Substitutions in a minibinder against a bacterial solute-binding protein

The target was a solute-binding protein family 3/N-terminal domain-containing protein from Alphaproteobacteria.

Target sequence: MTCFVGFSSIAQAAEIKVGQGILPPYGIKESNSGIEVDIVRAALAKKGHTITVRFVPFGRVGKDFTDGKIDAANTLTSSSGVKAEYSDSHIAYQNVATTLKDGGPKIATIADLSAYKVVAFAKASIFLGSDFAKMAAGNKKYREVADQATQNKLLMAGRTQAVVGDIRIFQYYNKQIKDQIELKEVIFNKIFEPTNYSVAFKDAKIRDDFNAGLKELRDSGEYDKIIAKYISN

Starting binder sequence: MKIKSSDIEKVKERAEERLKPKELSYKDGVLEIVLKETEDSVSGFNLYFDEEGNIDEVLPYGEDMTPETIKKILKKLLEEE

The predicted pose of the binder on its target:
């Protein structure tokens, strides 16, 4: 009598409580959705899991994870100091300097921003490294906005010459305002390194299932379709 | 600098009344106060609120936002009178 029986890989589908920072289009509390939410939901669904989402202020997910309030935390790195089972990278953020194509400044480096009106996201001068901090401290025309939705209007109105922030956040808010104002063509000047993020898990088996599902999403083109839903057209 | 505030709306009202800012906006725990904006410069600062409504950080930007200037402005914002 053989006792080597393959156990069902679906002994029980898990419901996974996922922490997500509020940051459209990556995490959208009002619609229980967003790029990161949809990727994580779809990847885990490949292996029979479901998710619920706890939306928190951006940057708070690590604390909630450590406090045991969530089973998984989006938008972390293994260098964060949070002890966890980290996934493969599920998303990269790409900060850019966005300028008008016609009549906009030429921006090849962070230092080039010193000559121009610059608007950035809240705490960009802390988060974007020492070269950016130096530019910000020395630039009499530098400001940080509370509401990233306003940055696009400032650029289109000529009230700023460069917008510093994530390329997908800019594209998202362009979609939101296209019926309110006439949009001008822009250049996304890639003067910053991308930041690769992972999902932190409590359970290594769930992490491995996520990695497998994520690979399937990427290989099938579903990953790119999820992103395009929020930023294309 | 950590300053207890139980009512973000009161801080916003005082900012409007006492600072007469060029622009005032609030989103997700950040109060942006633009004091002056010209073609060649901007002066302003952001107040960052924690989950309890306390002012947790103040970040100045632009021209003439020295530590002394910020201290003076914060005194105006936080006094009852």
């Amino acid at each position: 009598m053989t006792c080597f029986v393959g156990f069902s890989s679906i002994a029980q589908a898990a419901e996974i409580k996922v922490g997500q920072g509020i940051l459209p289009p990556y995490g959208i509390k009002e619609s229980n959705s967003g790029i990161e939410v949809d990727i994580v939901r779809a990847a885990l669904a490949k292996k029979g899991h479901t998710i619920t989402v706890r939306f928190v202020p951006f940057g708070r997910v690590g604390k909630d994870f450590t406090d045991g309030k969530i089973d998984a935390a989006n938008t972390l790195t293994s260098s964060s100091g949070v002890k966890a089972e980290y996934s493969d990278s599920h998303i990269a953020y790409q900060n850019v300097a966005t300028t008008l194509k016609d009549g906009g400044p030429k921006i090849a480096t962070i230092a080039d921003l010193s000559a121009y009106k610059v608007v950035a996201f809240a705490k960009a001068s802390i988060f974007l490294g020492s070269d950016f901090a130096k530019m910000a401290a020395g630039n009499k025309k530098y400001r940080e906005v509370a509401d990233q939705a306003t940055q696009n209007k400032l650029l289109m109105a000529g009230r700023t010459q460069a917008v510093v922030g994530d390329i997908r956040i800019f594209q998202y808010y362009n979609k939101q305002i296209k019926d309110q104002i006439e949009l001008k063509e822009v250049i996304f000047n890639k003067i910053f390194e991308p930041t690769n993020y992972s999902v932190a898990f409590k359970d290594a088996k769930i992490r491995d299932d996520f990695n497998a599902g994520l690979k399937e999403l990427r290989d099938s083109g579903e990953y790119d379709k999820i992103i395009a839903k929020y930023i294309s057209n | 600098m950590k300053i207890k505030s139980s009512d973000i709306e009161k801080v916003k009202e005082r900012a409007e009344e006492r600072l007469k800012p060029k622009e005032l906006s609030y989103k997700d725990g950040v109060l942006e106060i633009v004091l002056k904006e010209t073609e060649d410069s901007v002066s302003g600062f952001n107040l960052y609120f924690d989950e309890e409504g306390n002012i947790d950080e103040v970040l100045p930007y632009g021209e003439d936002m020295t530590p002394e200037t910020i201290k003076k402005i914060l005194k105006k914002l936080l006094e009852e009178e």

All structures and outcomes described here were predicted by computation, and none was measured in an experiment.

The first design combined V34I on the binder's second strand with L59M on its fourth, and was predicted to weaken binding. The larger I34 packed against target R143, which valine had only grazed. However, L59 had rested on target K123 and I126, and methionine kept only I126. Salt bridges also shifted: binder D56 replaced E57 as the partner of target K123, and binder E23 lost target R143. Neither substitution could be blamed alone, and the starting design remained the incumbent.

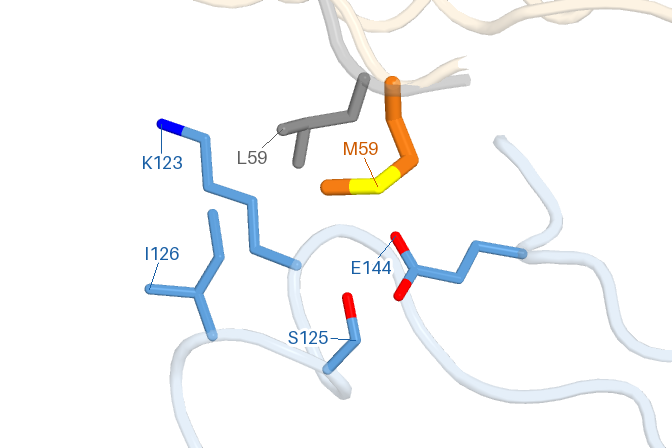
L59M beside target K123, S125, I126 and E144, with the old side chain in gray, the new one in orange and target residues in blue. Dashes in these pictures mark polar contacts in a single prediction; the text counts only contacts that most of the models share.

Pairing V42I on the third strand with L59T was predicted to strengthen binding. I42 kept valine's backbone hydrogen bond to target K140 and its packing against K141 and R143, though not Y142. The smaller T59 only skimmed target I126 and E144, while binder Y61 gained packing on E144 and binder E37 lost its salt bridge to target R143. Isoleucine and threonine both suit strands, but the contacts did not clearly explain the gain. Both substitutions passed into the new incumbent.

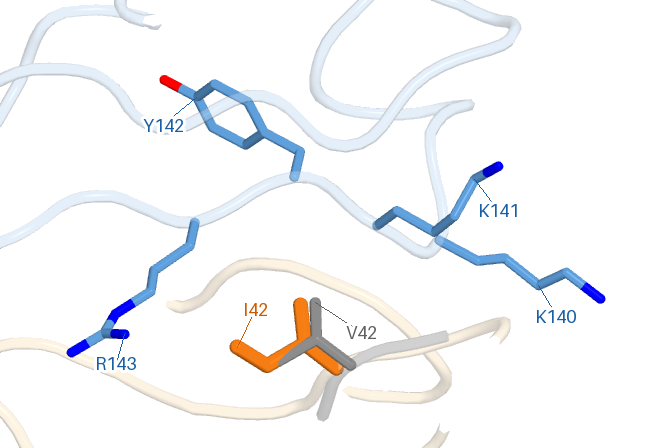
V42I with target K140, K141, Y142 and R143.

D28S in a loop, together with E37K on the second strand, was expected to hurt badly. The binder could no longer be placed reliably on the target. D28 had made little contact, whereas E37 had formed a salt bridge with target R159. A lysine facing that arginine may have turned attraction into repulsion, although E37K was never tested alone.

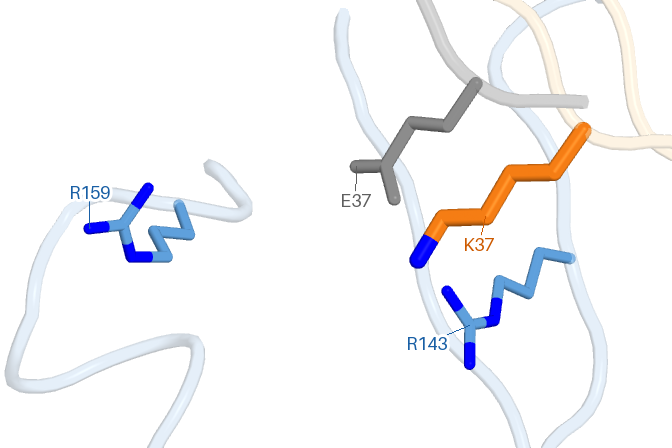
E37K with target R143 and R159.

On its own, S41E on the third strand was predicted to weaken binding greatly. Serine had lightly touched target K140 and K141. Glutamate packed against K140, and binder T59 gained contacts with target I126 and E144. An acid beside two lysines looked favorable, and these contacts did not account for the loss.

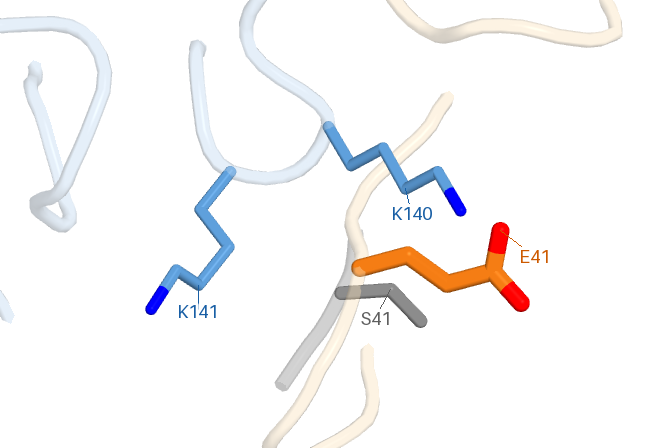
S41E with target K140 and K141.

The next design carried K27N on the first strand and I42W, and was expected to hurt. Asparagine largely withdrew from target D147, where lysine had packed. Tryptophan spread across target K117, V119, K141, R143 and L154, but the backbone hydrogen bond to target K140 disappeared. Contacts shifted as far away as binder D28 and Y48, suggesting that the bulky ring may have displaced the binder, though K27N could also have contributed.

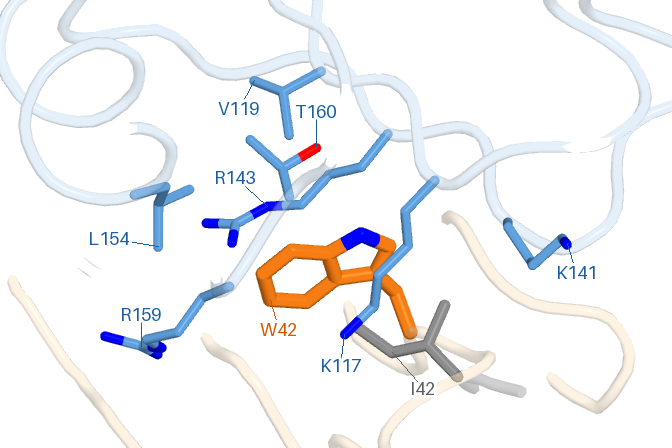
I42W among target K117, V119, K141, R143 and L154.

With E39Y in a loop and Y61E on the fourth strand, binding was predicted to weaken sharply. No dependable arrangement of the complex emerged. E39 had only brushed target K117 and K141, but Y61 had lain across target Y142, R143 and E144. Trading that broad aromatic surface for a charge seemed the likelier cause.

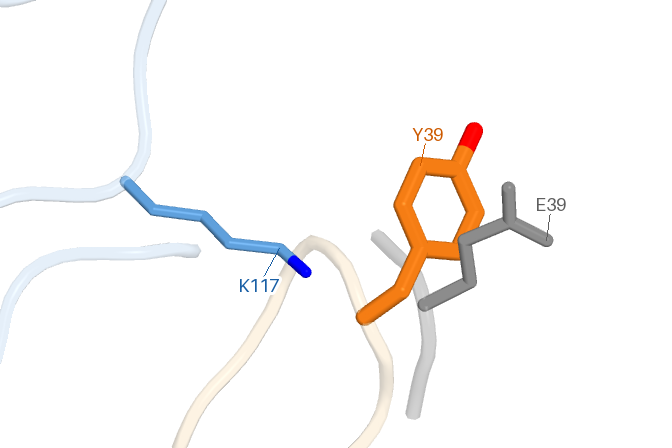
E39Y near target K117, with the variant laid onto the incumbent's pose.

S41N and the fourth-strand substitution E57R were together expected to hurt severely. The binding geometry became uncertain. In the incumbent, E57 had paired with target K123, so arginine would have brought two positive charges together. Since replacing S41 had already been costly on its own, either change could have mattered.

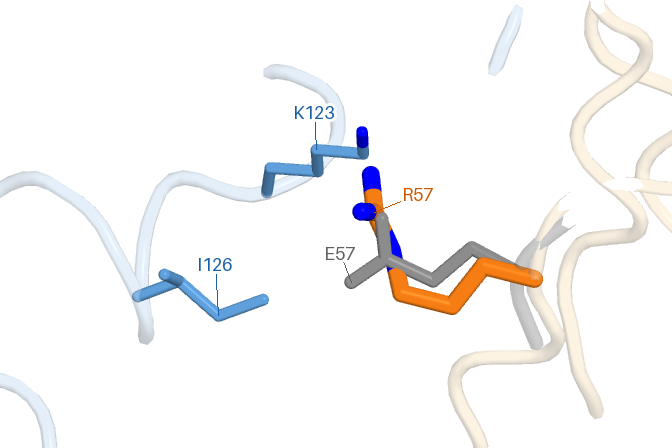
E57R near target K123 and I126, overlaid on the incumbent's pose.

V30I, on the second strand, was expected to help. Valine and isoleucine both packed against target A146, and no contacts were gained or lost elsewhere. The extra carbon may have filled the space beside that small alanine more snugly while preserving a branched, strand-friendly side chain. This design became the incumbent, carrying V30I, V42I and L59T.

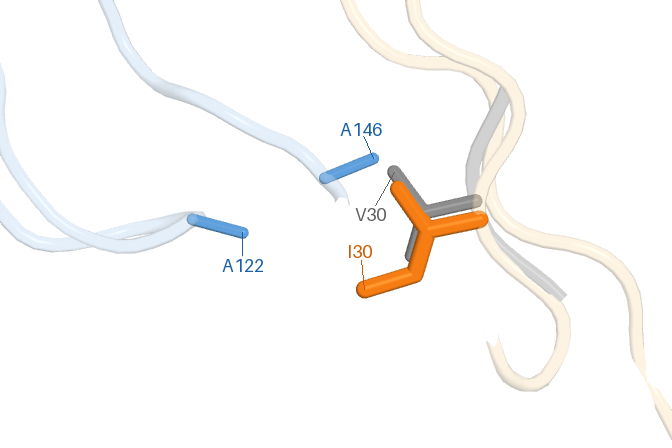
V30I with target A122 and A146.

Combining I8V in the first helix with S41E was predicted to weaken binding. Neither residue at binder position 8 made lasting contact with the target. E41 again packed against target K140, and binder E39 gained a salt bridge to target K117, but binder G62 lost its backbone hydrogen bond to target Y142. Glutamate at position 41 was the more plausible cause, given its earlier result.

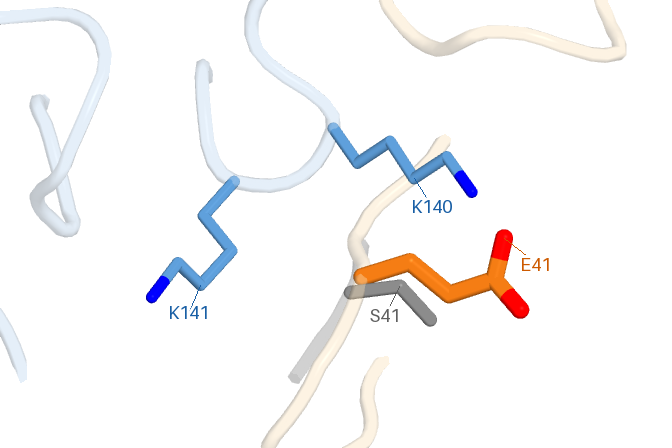
S41E beside target K140 and K141.

The single substitution Y48R, on the third strand, was expected to hurt greatly. Tyrosine had packed against target A122 and K123, and with arginine the prediction settled on no trustworthy placement. The ring probably supplied a flat surface for the alanine and the lysine's hydrocarbon stem, which a flexible, positive side chain could not replace.

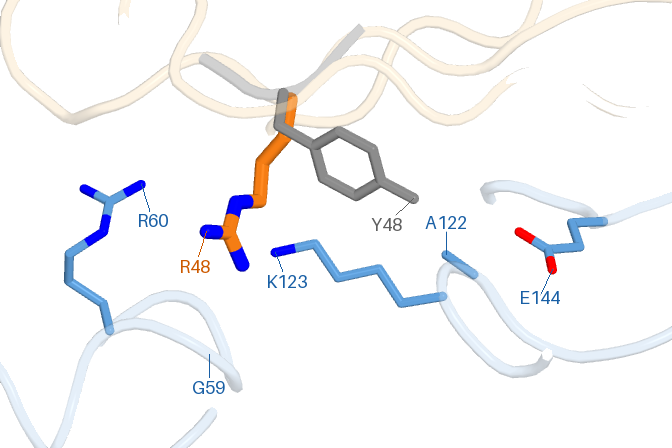
Y48R laid onto the incumbent's pose, near target R60, A122, K123 and E144.

E32D on the second strand was predicted to weaken binding substantially. Glutamate had formed a salt bridge with target R143, packed against V145 and hydrogen-bonded to the backbone of A146. Aspartate, shorter by one methylene, kept only the salt bridge. The charge was unchanged, so reach appeared to be what mattered.

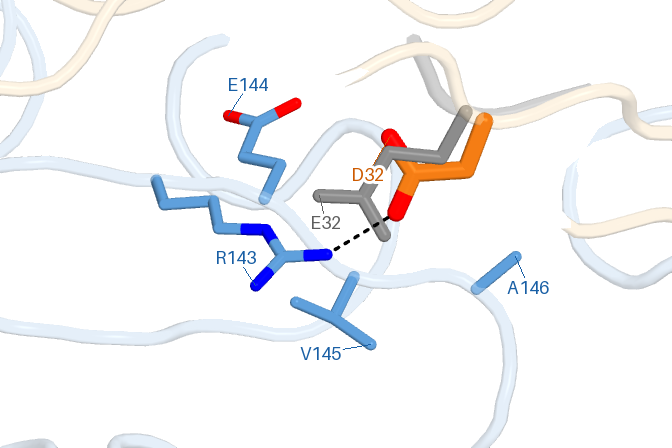
E32D with target R143, E144, V145 and A146.

A design joining K27N to Y48L was expected to hurt a great deal. Its position on the target was left unresolved. K27 had packed against target D147, and Y48 against target A122 and K123. Alongside Y48R, this suggested that position 48 needed tyrosine's shape as well as a hydrophobic surface, although K27N clouded the comparison.

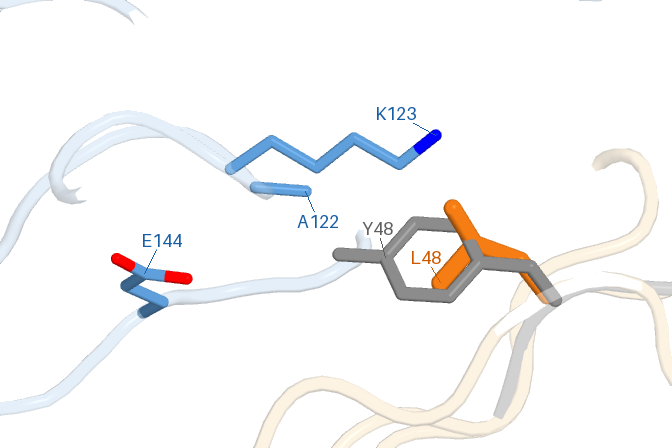
Y48L near target A122, K123 and E144, superimposed on the incumbent's pose.

Binding was predicted to weaken markedly with the loop substitution E63I. Glutamate had both packed against target K140 and formed a salt bridge with it. Isoleucine touched a longer stretch, target G138, N139 and K140, but could not pair with the charge, and neighboring binder G62 lost its backbone bond to target Y142. Wider packing apparently did not repay those polar losses.

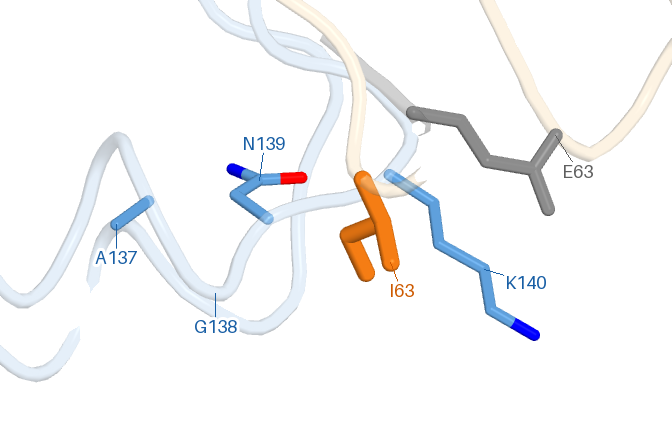
E63I with target A137, G138, N139 and K140.

S6K, in a loop near the binder's N terminus, was expected to leave binding about the same. Neither serine nor lysine engaged the target consistently, which fitted the neutral result. The incumbent kept S6.

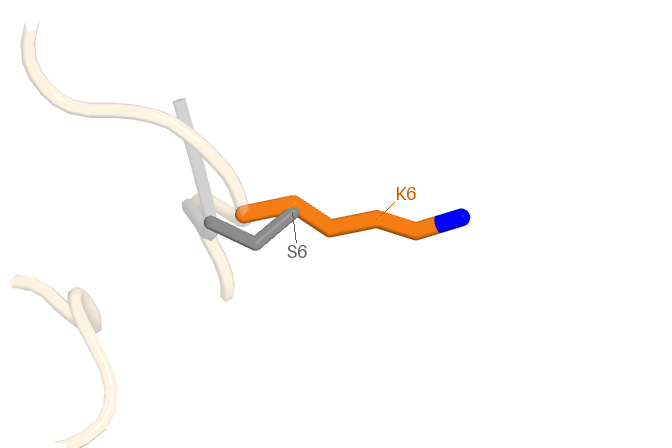
S6K, with no target residue close enough to be drawn.

V34I with the loop substitution E51A was predicted to weaken binding drastically. The complex could not be modelled with confidence. V34 had only grazed target R143, while E51 had formed a salt bridge with target R54 and sat near the like charge of target D64. Alanine would have removed both the attraction and the repulsion. The attraction may have counted for more, but V34I had also appeared in an earlier unfavorable pair.

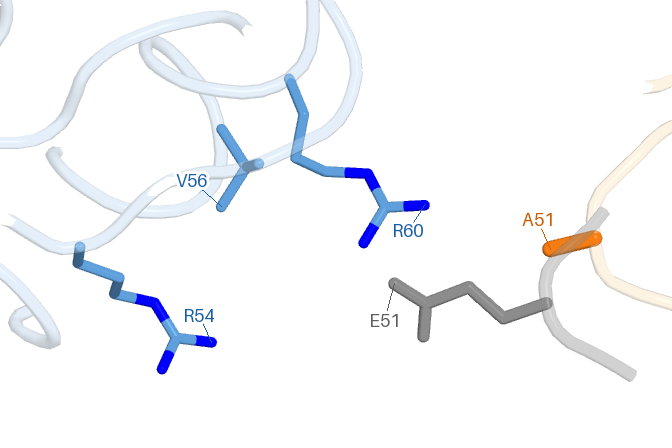
E51A with target R54, V56 and R60.

Two loop substitutions, D40Q and E63W, were expected to hurt heavily. No reliable bound structure was obtained. D40 had sat at the fringe of target K140 and K141, and E63 had paired with K140. Removing both acids near these lysines was a plausible cause, consistent with E63I.

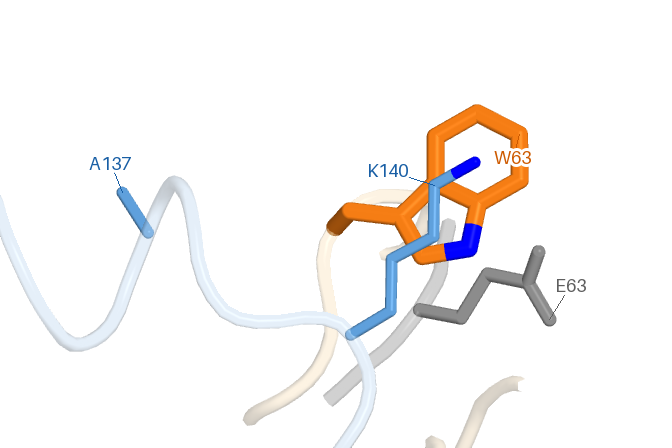
E63W with target A137 and K140.

Together, E39D and S41R were predicted to weaken binding. Both positions stayed in marginal contact, 39 with target K117 and K141, and 41 with target K140 and K141. Binder E63, however, lost its salt bridge to K140, perhaps because the added arginine disturbed the local charge pairing.

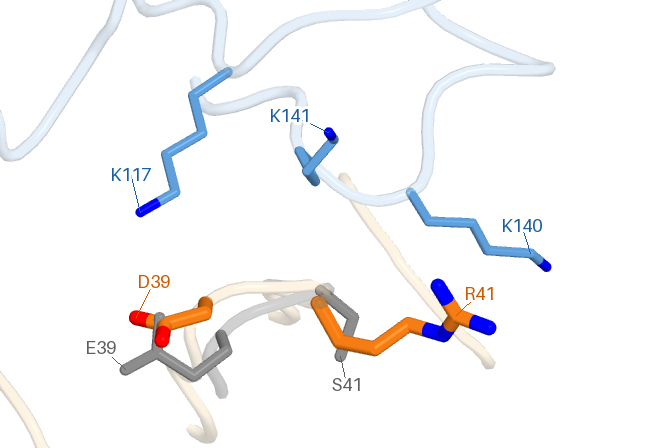
E39D and S41R with target K117, K140 and K141.

S25A on the first strand was expected to hurt considerably. Both side chains scarcely reached target A146. Elsewhere, binder V34 gained packing on target R143 and binder Y48 gained a hydrogen bond to the backbone of target K123, while binder G62 lost its backbone bond to target Y142. Removing the hydroxyl may have shifted how the sheet sat, but the local contacts did not explain so large an effect.

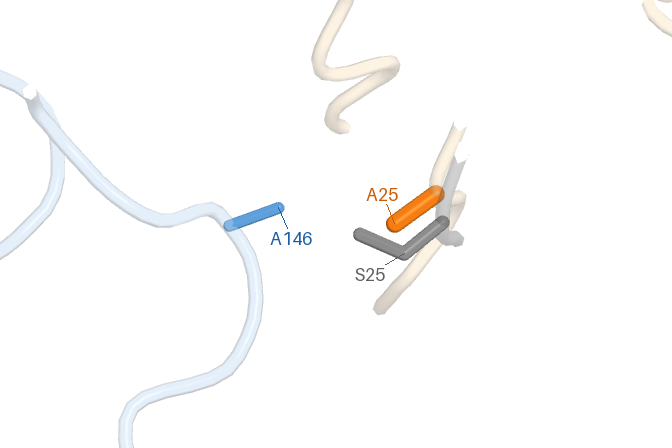
S25A with target A146.

The best design overall carried V30I, V42I and L59T, and was predicted to bind far more strongly than the starting design.

Final binder sequence: MKIKSSDIEKVKERAEERLKPKELSYKDGILEIVLKETEDSISGFNLYFDEEGNIDEVTPYGEDMTPETIKKILKKLLEEE

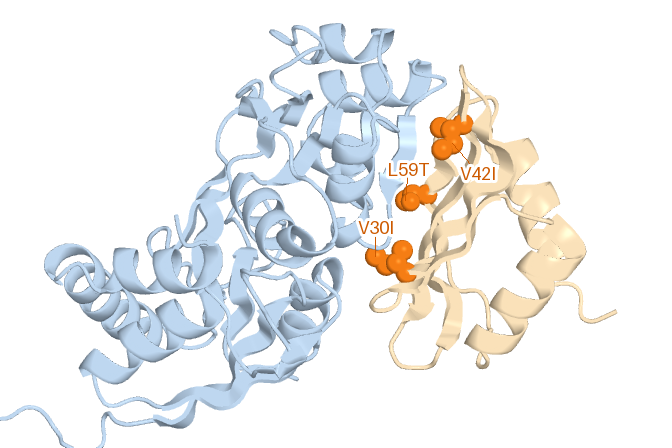
The whole final complex, with the target in pale blue, the binder in pale orange and the side chains that differ from the start as orange spheres.

The predictions favored a binder that lay closely along target residues K140 to D147. Binder I42 and G62 made backbone hydrogen bonds to target K140 and Y142, and binder N46 bonded to the backbone of target E144. For packing, they favored isoleucine at binder position 30, isoleucine at 42 together with threonine at 59, and tyrosines at 48 and 61, with the evidence for Y48 the more direct.

They also favored acids facing the target's basic residues. The clearest cases were binder E32, long enough to reach both target R143 and the A146 backbone, and binder E63 against target K140. Binder E37, E51 and E57 paired with target R159, R54 and K123, respectively, but were changed only alongside other substitutions. The changes to avoid, on these predictions, were reversing or removing those charges, shortening E32, giving up either tyrosine, placing a bulky ring at position 42, and replacing binder S25 or S41, however little those serines seemed to touch the target.